# Fitting a Minibinder to a Cupin Domain

How does a small protein hold on to a site that is part oil and part salt? Our target, a cupin domain-containing protein from Pseudomonadota, presents aromatic side chains on its strands, beside loops rich in charges and backbone polar groups. An 80-residue minibinder has to suit both kinds of surface at once.

Nobody has measured binding here; every structure and effect is a computational prediction.

The target sequence: MDRLSIAGALGTLTDSGESYKRLLEKADFDVGMYKPGEIDDQTPHIRDEIYIVASGTGTFFCAGERQEFGPGDVFYVAAGVEHRFETFSNDFATWVVFLGART

The starting binder: MRLLRRLRRALARRIISALMRRVARRAGEENPALYEAFVASGRRAIPYNPKYEDEYEIFARHMPPRLRRLFRAALREARR

This is the structural model for those sequences.
């Protein structure tokens, strides 16, 4: 059984000192946890991605639009699209699912 | 100690940005999303992205060997 938990994922980030870690890898997708520090300076990715908010609140910017978010919210972002978490609470963390085979 | 680590990280991130800009056109020819992000966009600064992995590899393969080694070392330092 492949199972991830929010607490386990956040613990892995803390232990590594990294803001992002890929935690589950399959041929056609992977799942990680992302917890940005004070600023989320993102650049577009080469794969489509899904964010699933694990904790926290804030404002998500994508393709010129802004949307407030809270725990459990889901965002889809196509490859190449500008996006970022513009504002977020200190406890913000999100699952990141990258779709498609890695290169 | 903390200040020194922060300075090394900041330098690493500037090195990453400079090297990526140097080869952005060639990386963009390889992948349309990178073309939009780093060629068509007019973007000047390229922030370190902790979720990049395959993207960094695409950029790296367009770098001469000495610059590629510098790029990979800078990526390791930026991640810390």
């Amino acid at each position: 059984m492949d199972r991830l938990s929010i607490a386990g994922a956040l613990g892995t980030l803390t232990d590594s000192g990294e803001s992002y870690k890929r935690l589950l890898e399959k041929a056609d997708f992977d799942v990680g946890m992302y917890k940005p520090g004070e600023i989320d300076d993102q650049t577009p990715h080469i794969r489509d991605e899904i964010y699933i908010v694990a904790s926290g609140t804030g404002t998500f910017f994508c393709a010129g639009e802004r949307q407030e978010f809270g725990p459990g919210d889901v965002f889809y972002v196509a490859a190449g699209v500008e996006h970022r978490f513009e504002t977020f609470s200190n406890d913000f963390a999100t699952w990141v699912v990258f779709l498609g085979a890695r290169t | 100690m903390r200040l020194l680590r922060r300075l090394r990280r900041a330098l690493a991130r500037r090195i990453i940005s400079a090297l990526m800009r140097r080869v952005a056109r060639r990386a963009g020819e390889e992948n349309p999303a990178l073309y939009e992000a780093f060629v068509a966009s007019g973007r000047r600064a390229i922030p370190y992205n902790p979720k990049y992995e395959d993207e960094y590899e695409i950029f790296a393969r367009h770098m001469p060997p000495r610059l590629r080694r510098l790029f990979r070392a800078a990526l390791r330092e930026a991640r810390r």

Each candidate is made from, and compared with, the current lead, initially the starting binder. Substitutions are always in the binder.

## The binder's central loop

We begin with tryptophan in place of Tyr52 and glutamate in place of Asp54. The tyrosine lies against target Thr43, Pro44 and His45, hydrogen bonding to Thr43 and the Pro44 backbone. The aspartate, on helix 3, pairs with target Arg102 and bonds to the Thr103 backbone.

Predicted binding is much weaker. Tryptophan keeps the hydrogen bonds but loses packing against Pro44, while glutamate turns to target Arg22 and Arg47. Either change could be responsible.

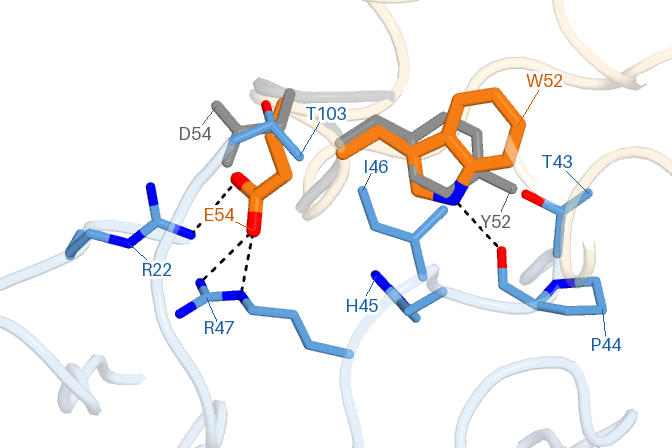
Tryptophan in place of Tyr52 and glutamate in place of Asp54, with old side chains gray, new ones orange, and target residues including Arg22, Thr43 and Arg47 blue. Here and below, any dashes link polar atoms that lie close in one sampled model; the text follows the consensus of the predictions, so the two can differ.

Next comes phenylalanine in place of Tyr52, removing only the hydroxyl that bonds to the target loop. This is expected to hurt considerably. The ring still covers target Thr43, Pro44 and His45, but its hydrogen bonds vanish, as does the one from binder Asn49 to His45. Packing alone seems insufficient here.

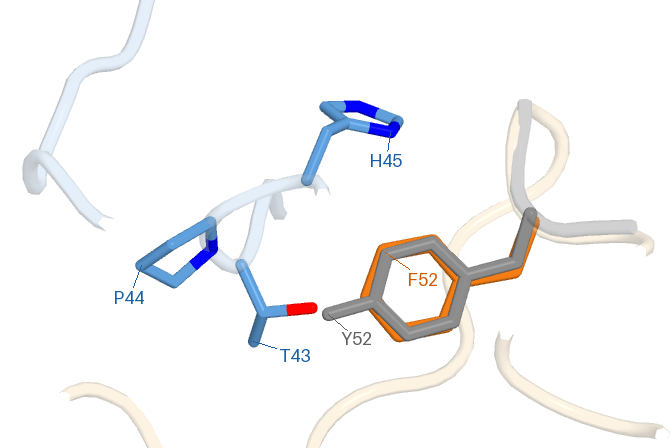
Phenylalanine in place of Tyr52, beside target Thr43, Pro44 and His45.

Now consider isoleucine in place of Ala33 and leucine in place of Lys51. The alanine, on helix 2, touches target Ile46 and Ala79. The lysine reaches from the loop into a pocket of target Tyr20, Tyr34, His45, Val96 and Phe98, hydrogen bonding to target Gln42 and Tyr51 and pairing with target Glu49.

Predicted affinity is much higher, and this candidate becomes the current lead. Leucine gives up the polar interactions but packs against the same pocket walls plus target Tyr51, while isoleucine extends to target Gly80. Burying a charge is costly, so leucine may suit these surroundings better, though we cannot divide the credit between the substitutions.

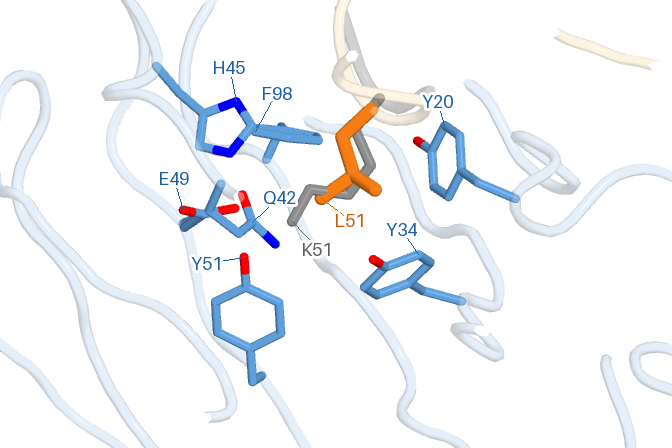
Leucine in place of Lys51, among target Tyr20, Tyr34, Glu49, Tyr51 and Phe98.

With Ile33 and Leu51 carried forward, we have tyrosine in place of Pro50, a loop residue now resting on target Tyr34. The substitution is predicted to impair binding severely, and no reliable bound arrangement emerges. Perhaps the loop needs proline's rigidity, or lacks room for a large ring.

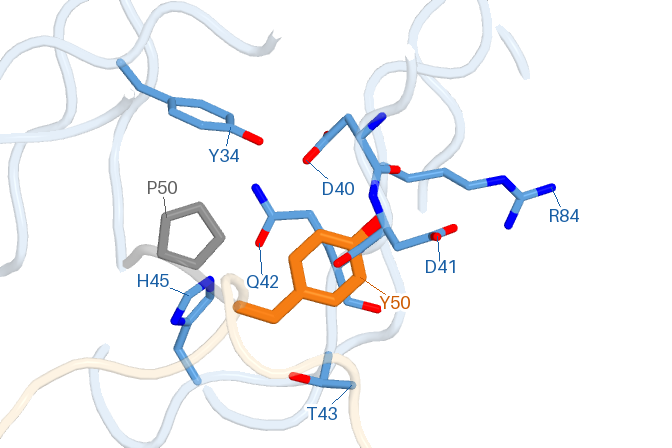
Tyrosine in place of Pro50, overlaid on the current lead's pose near target Tyr34, Asp40 and Gln42.

## Around the target's Thr43 and Ile46

What about valine in place of Glu55? This helix 3 glutamate touches target Ile46 and hydrogen bonds to its backbone. Predicted affinity is far lower. Valine preserves the touch but cannot make the bond, a plausible cause. The salt bridge from binder Arg43 to target Glu82 also disappears.

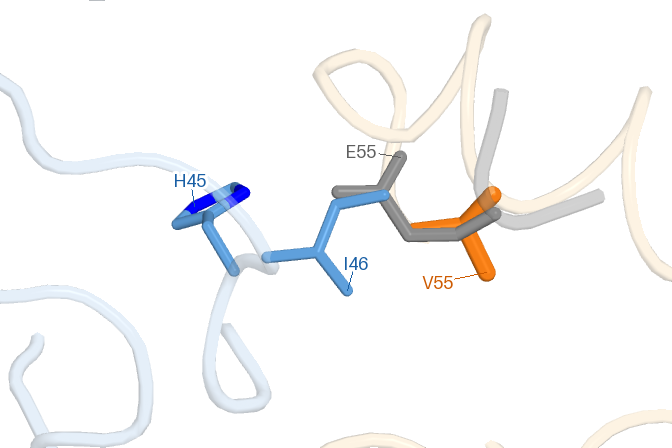
Valine in place of Glu55, near target His45 and Ile46.

The next candidate has leucine in place of Ile33, which contacts target Ile46, Ala79 and Gly80, and lysine in place of Arg43, the loop partner of target Glu82. Together they are predicted to diminish binding sharply. Leucine keeps the same neighbours, whereas lysine finds no lasting partner. The missing salt bridge may matter, as may leucine's different shape.

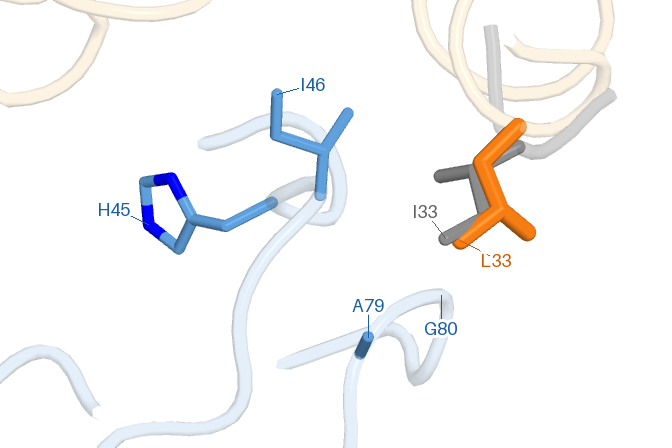
Leucine in place of Ile33, beside target Ile46, Ala79 and Gly80.

Leucine in place of Ile33 appears again, now with leucine in place of Ile58, a helix 3 residue that only grazes target Ile46. Predicted binding is far weaker. Leu58 settles against target Ile46 and Thr103, but binder Phe38 leaves target Thr43, and binder Arg43 trades target Glu82 for Asp41. Both Leu33 candidates lose that Glu82 bridge, though neither isolates the cause.

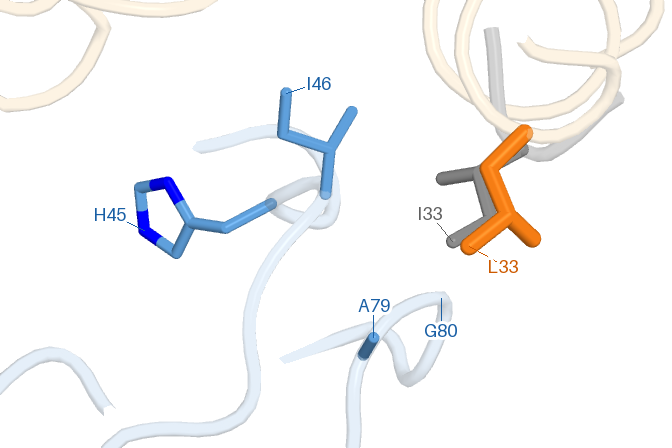
Leucine in place of Ile33, with target His45, Ile46, Ala79 and Gly80.

Now take phenylalanine in place of Tyr52, the partner of target Thr43 and Pro44, with leucine in place of Arg79, which leans on target Glu18 from helix 4. The pair is expected to hurt greatly. Phenylalanine again packs without hydrogen bonding, and leucine hardly reaches Glu18. Given the earlier phenylalanine result, the missing hydroxyl may be explanation enough.

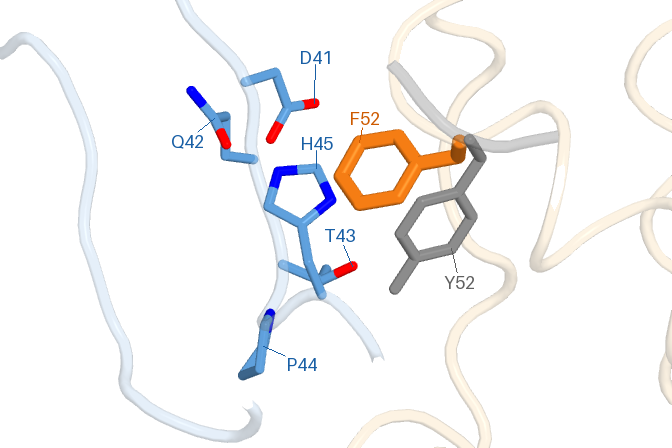
Phenylalanine in place of Tyr52, near target Gln42, Thr43 and His45.

Another candidate puts serine in place of Phe38 and glycine in place of Asn49. Both original residues meet target Thr43, the helix 2 phenylalanine through packing and the loop asparagine through hydrogen bonds. Predicted affinity is drastically lower, and the binder's placement becomes uncertain. Removing a large ring while loosening the loop could leave this region poorly supported.

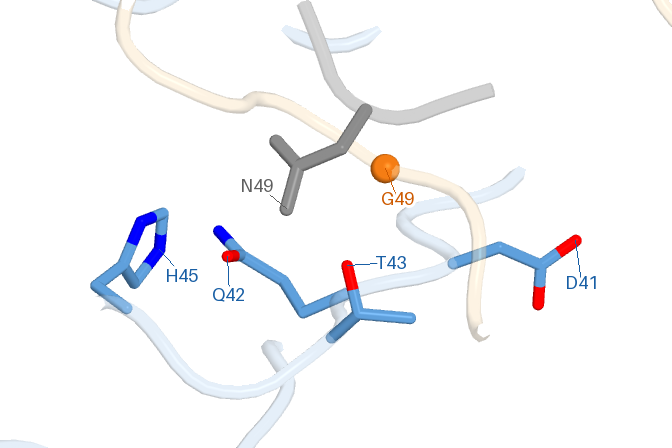
Glycine in place of Asn49, overlaid on the current lead's pose beside target Asp41, Gln42 and Thr43.

Suppose we have glutamine in place of Tyr52 and aspartate in place of Glu55, changing residues that bond to the target backbone at Pro44 and Ile46, respectively. This is predicted to impair binding substantially. Glutamine hydrogen bonds to target Thr43 and its backbone, but aspartate touches Ile46 without bonding. The shorter acid probably cannot reach, although losing the ring at position 52 may also count.

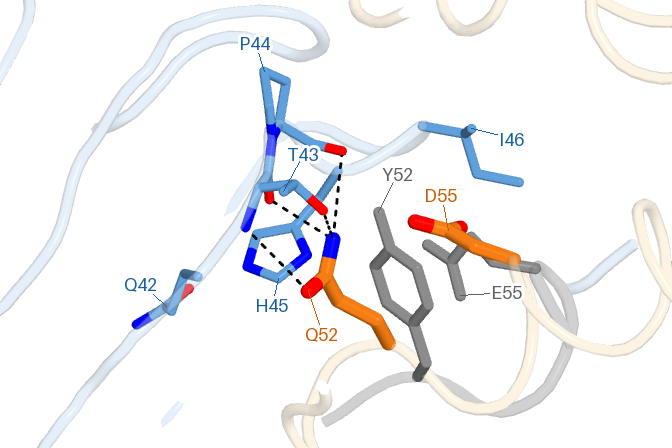
Glutamine in place of Tyr52 and aspartate in place of Glu55, along target Gln42 through Ile46.

Then there is tryptophan in place of Glu55, bringing a large ring to the contact with target Ile46. Predicted binding is much weaker, with no trustworthy pose to inspect. Tryptophan lacks glutamate's hydrogen bond acceptors and may also be too bulky.

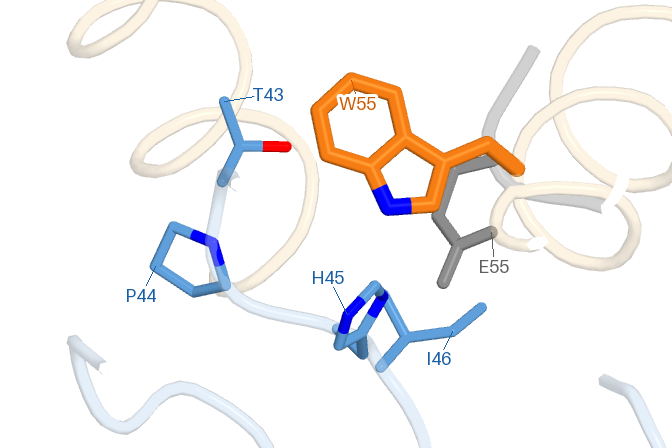
Tryptophan in place of Glu55, near target Pro44, His45 and Ile46.

## The aromatic pocket and its surroundings

We turn to lysine in place of Leu51, in the pocket, and threonine in place of Tyr52, against target Thr43 through His45. The combination is predicted to diminish binding greatly. Lysine recovers its original polar partners, while threonine touches only target His45. This fits a preference for leucine, but the contacts lost at position 52 could equally explain it.

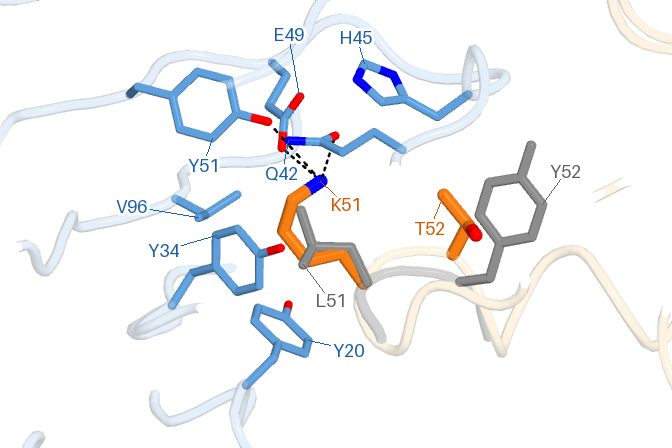
Lysine in place of Leu51 and threonine in place of Tyr52, with target Gln42, His45, Glu49 and Tyr51.

On helix 2 comes arginine in place of Ile33, with glutamate in place of Ala37. The isoleucine covers target Ile46, Ala79 and Gly80, and the alanine meets target Pro44. Here predicted affinity is far lower, and the binder cannot be placed with confidence. Long, charged side chains presumably fit this nonpolar patch poorly.

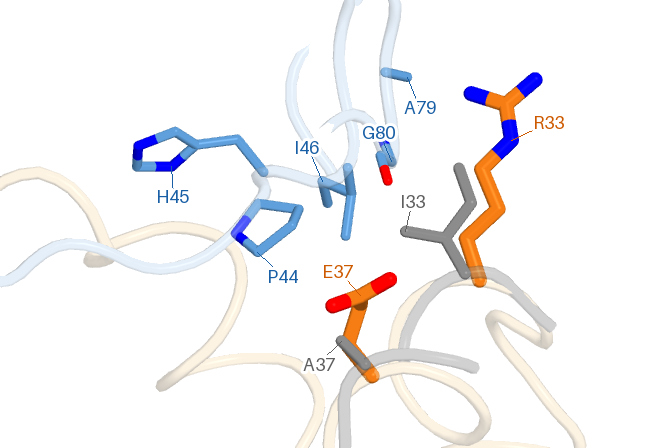
Arginine in place of Ile33 and glutamate in place of Ala37, near target Pro44, Ile46 and Ala79.

Next is leucine in place of Glu53, a helix 3 residue that forms salt bridges with target Arg22 and Arg102. Predicted binding is essentially unchanged, so the current lead stays. Leucine lies against target Tyr20 and Arg22, while binder Asp54 switches from Arg102 to Arg22. New packing may offset the lost charge pairs.

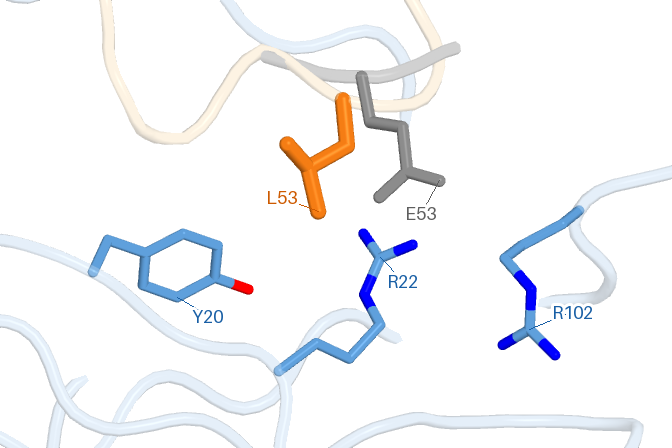
Leucine in place of Glu53, beside target Tyr20, Arg22 and Arg102.

What happens with isoleucine in place of Leu51, among the target's aromatic rings? It is expected to hurt a great deal. Isoleucine retains most pocket contacts but misses target Tyr51, and binder Pro50 comes away from target Tyr34. Since the side chains are isomers, shape is the likely issue: branching next to the backbone may compromise the fit.

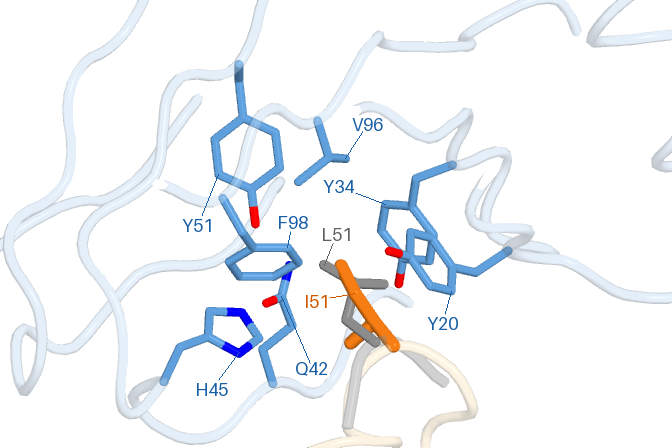
Isoleucine in place of Leu51, among target Tyr20, Tyr34, Tyr51 and Phe98.

Consider histidine in place of Tyr52, whose ring covers target Thr43 through His45 and whose hydroxyl bonds to Thr43 and the Pro44 backbone. This is predicted to improve binding, and the candidate becomes the current lead.

Histidine packs against target Gln42 and Thr43, bonding to both the side chain and backbone of Thr43. Binder Asn49 shifts its hydrogen bonds from that threonine to target Tyr34 and Asp40. A compact polar ring may fit this loop especially well. Glutamine makes similar bonds, but its candidate also alters Glu55, which clouds the comparison.

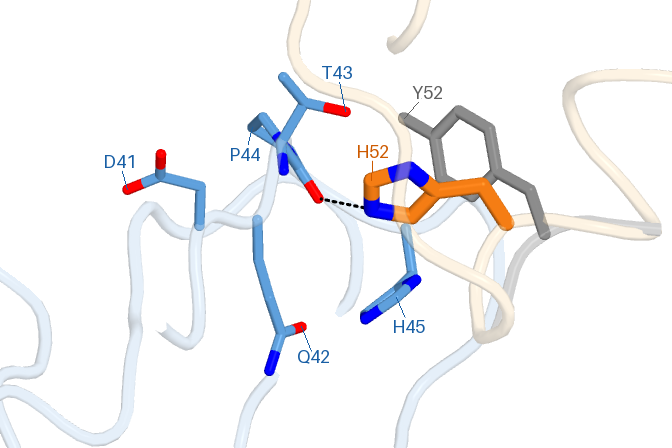
Histidine in place of Tyr52, along target Asp41 through His45.

## The whole interface

The best design overall carries Ile33, Leu51 and His52. Its predicted binding is much stronger than the starting binder's, and its interface is modelled with confidence.

Its sequence: MRLLRRLRRALARRIISALMRRVARRAGEENPILYEAFVASGRRAIPYNPLHEDEYEIFARHMPPRLRRLFRAALREARR

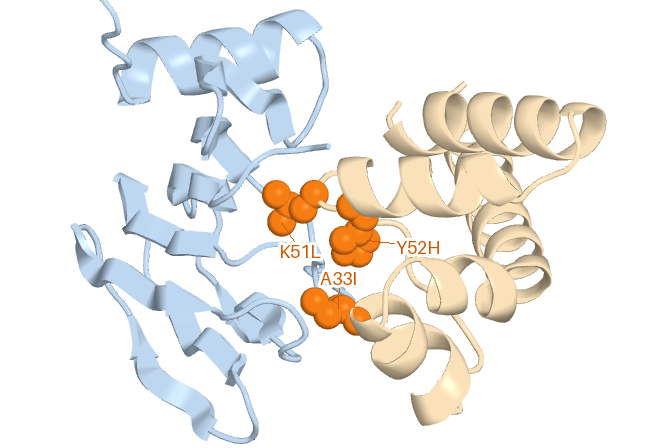
The final complex, with the target pale blue, the binder pale orange, and side chains that differ from the start as orange spheres.

So what does this target want? At binder position 51, the predictions favor leucine in the aromatic pocket, where even isoleucine is a poor replacement. At 52, they favor a polar ring that hydrogen bonds to target Thr43, with histidine ahead of tyrosine. At 55, they favor glutamate, which reaches the backbone of target Ile46, and at 50, proline over a bulky tyrosine.

The case for binder Ile33, Ala37, Phe38, Arg43 and Asn49 is less direct, resting on paired substitutions, while position 53 accepts glutamate or leucine. The predictions argue against charged side chains on helix 2's nonpolar contact face, and against removing the hydrogen bonding groups at 52 and 55. They favor a well-shaped hydrophobic residue in the pocket, with polar partners of suitable reach along the neighbouring target loop.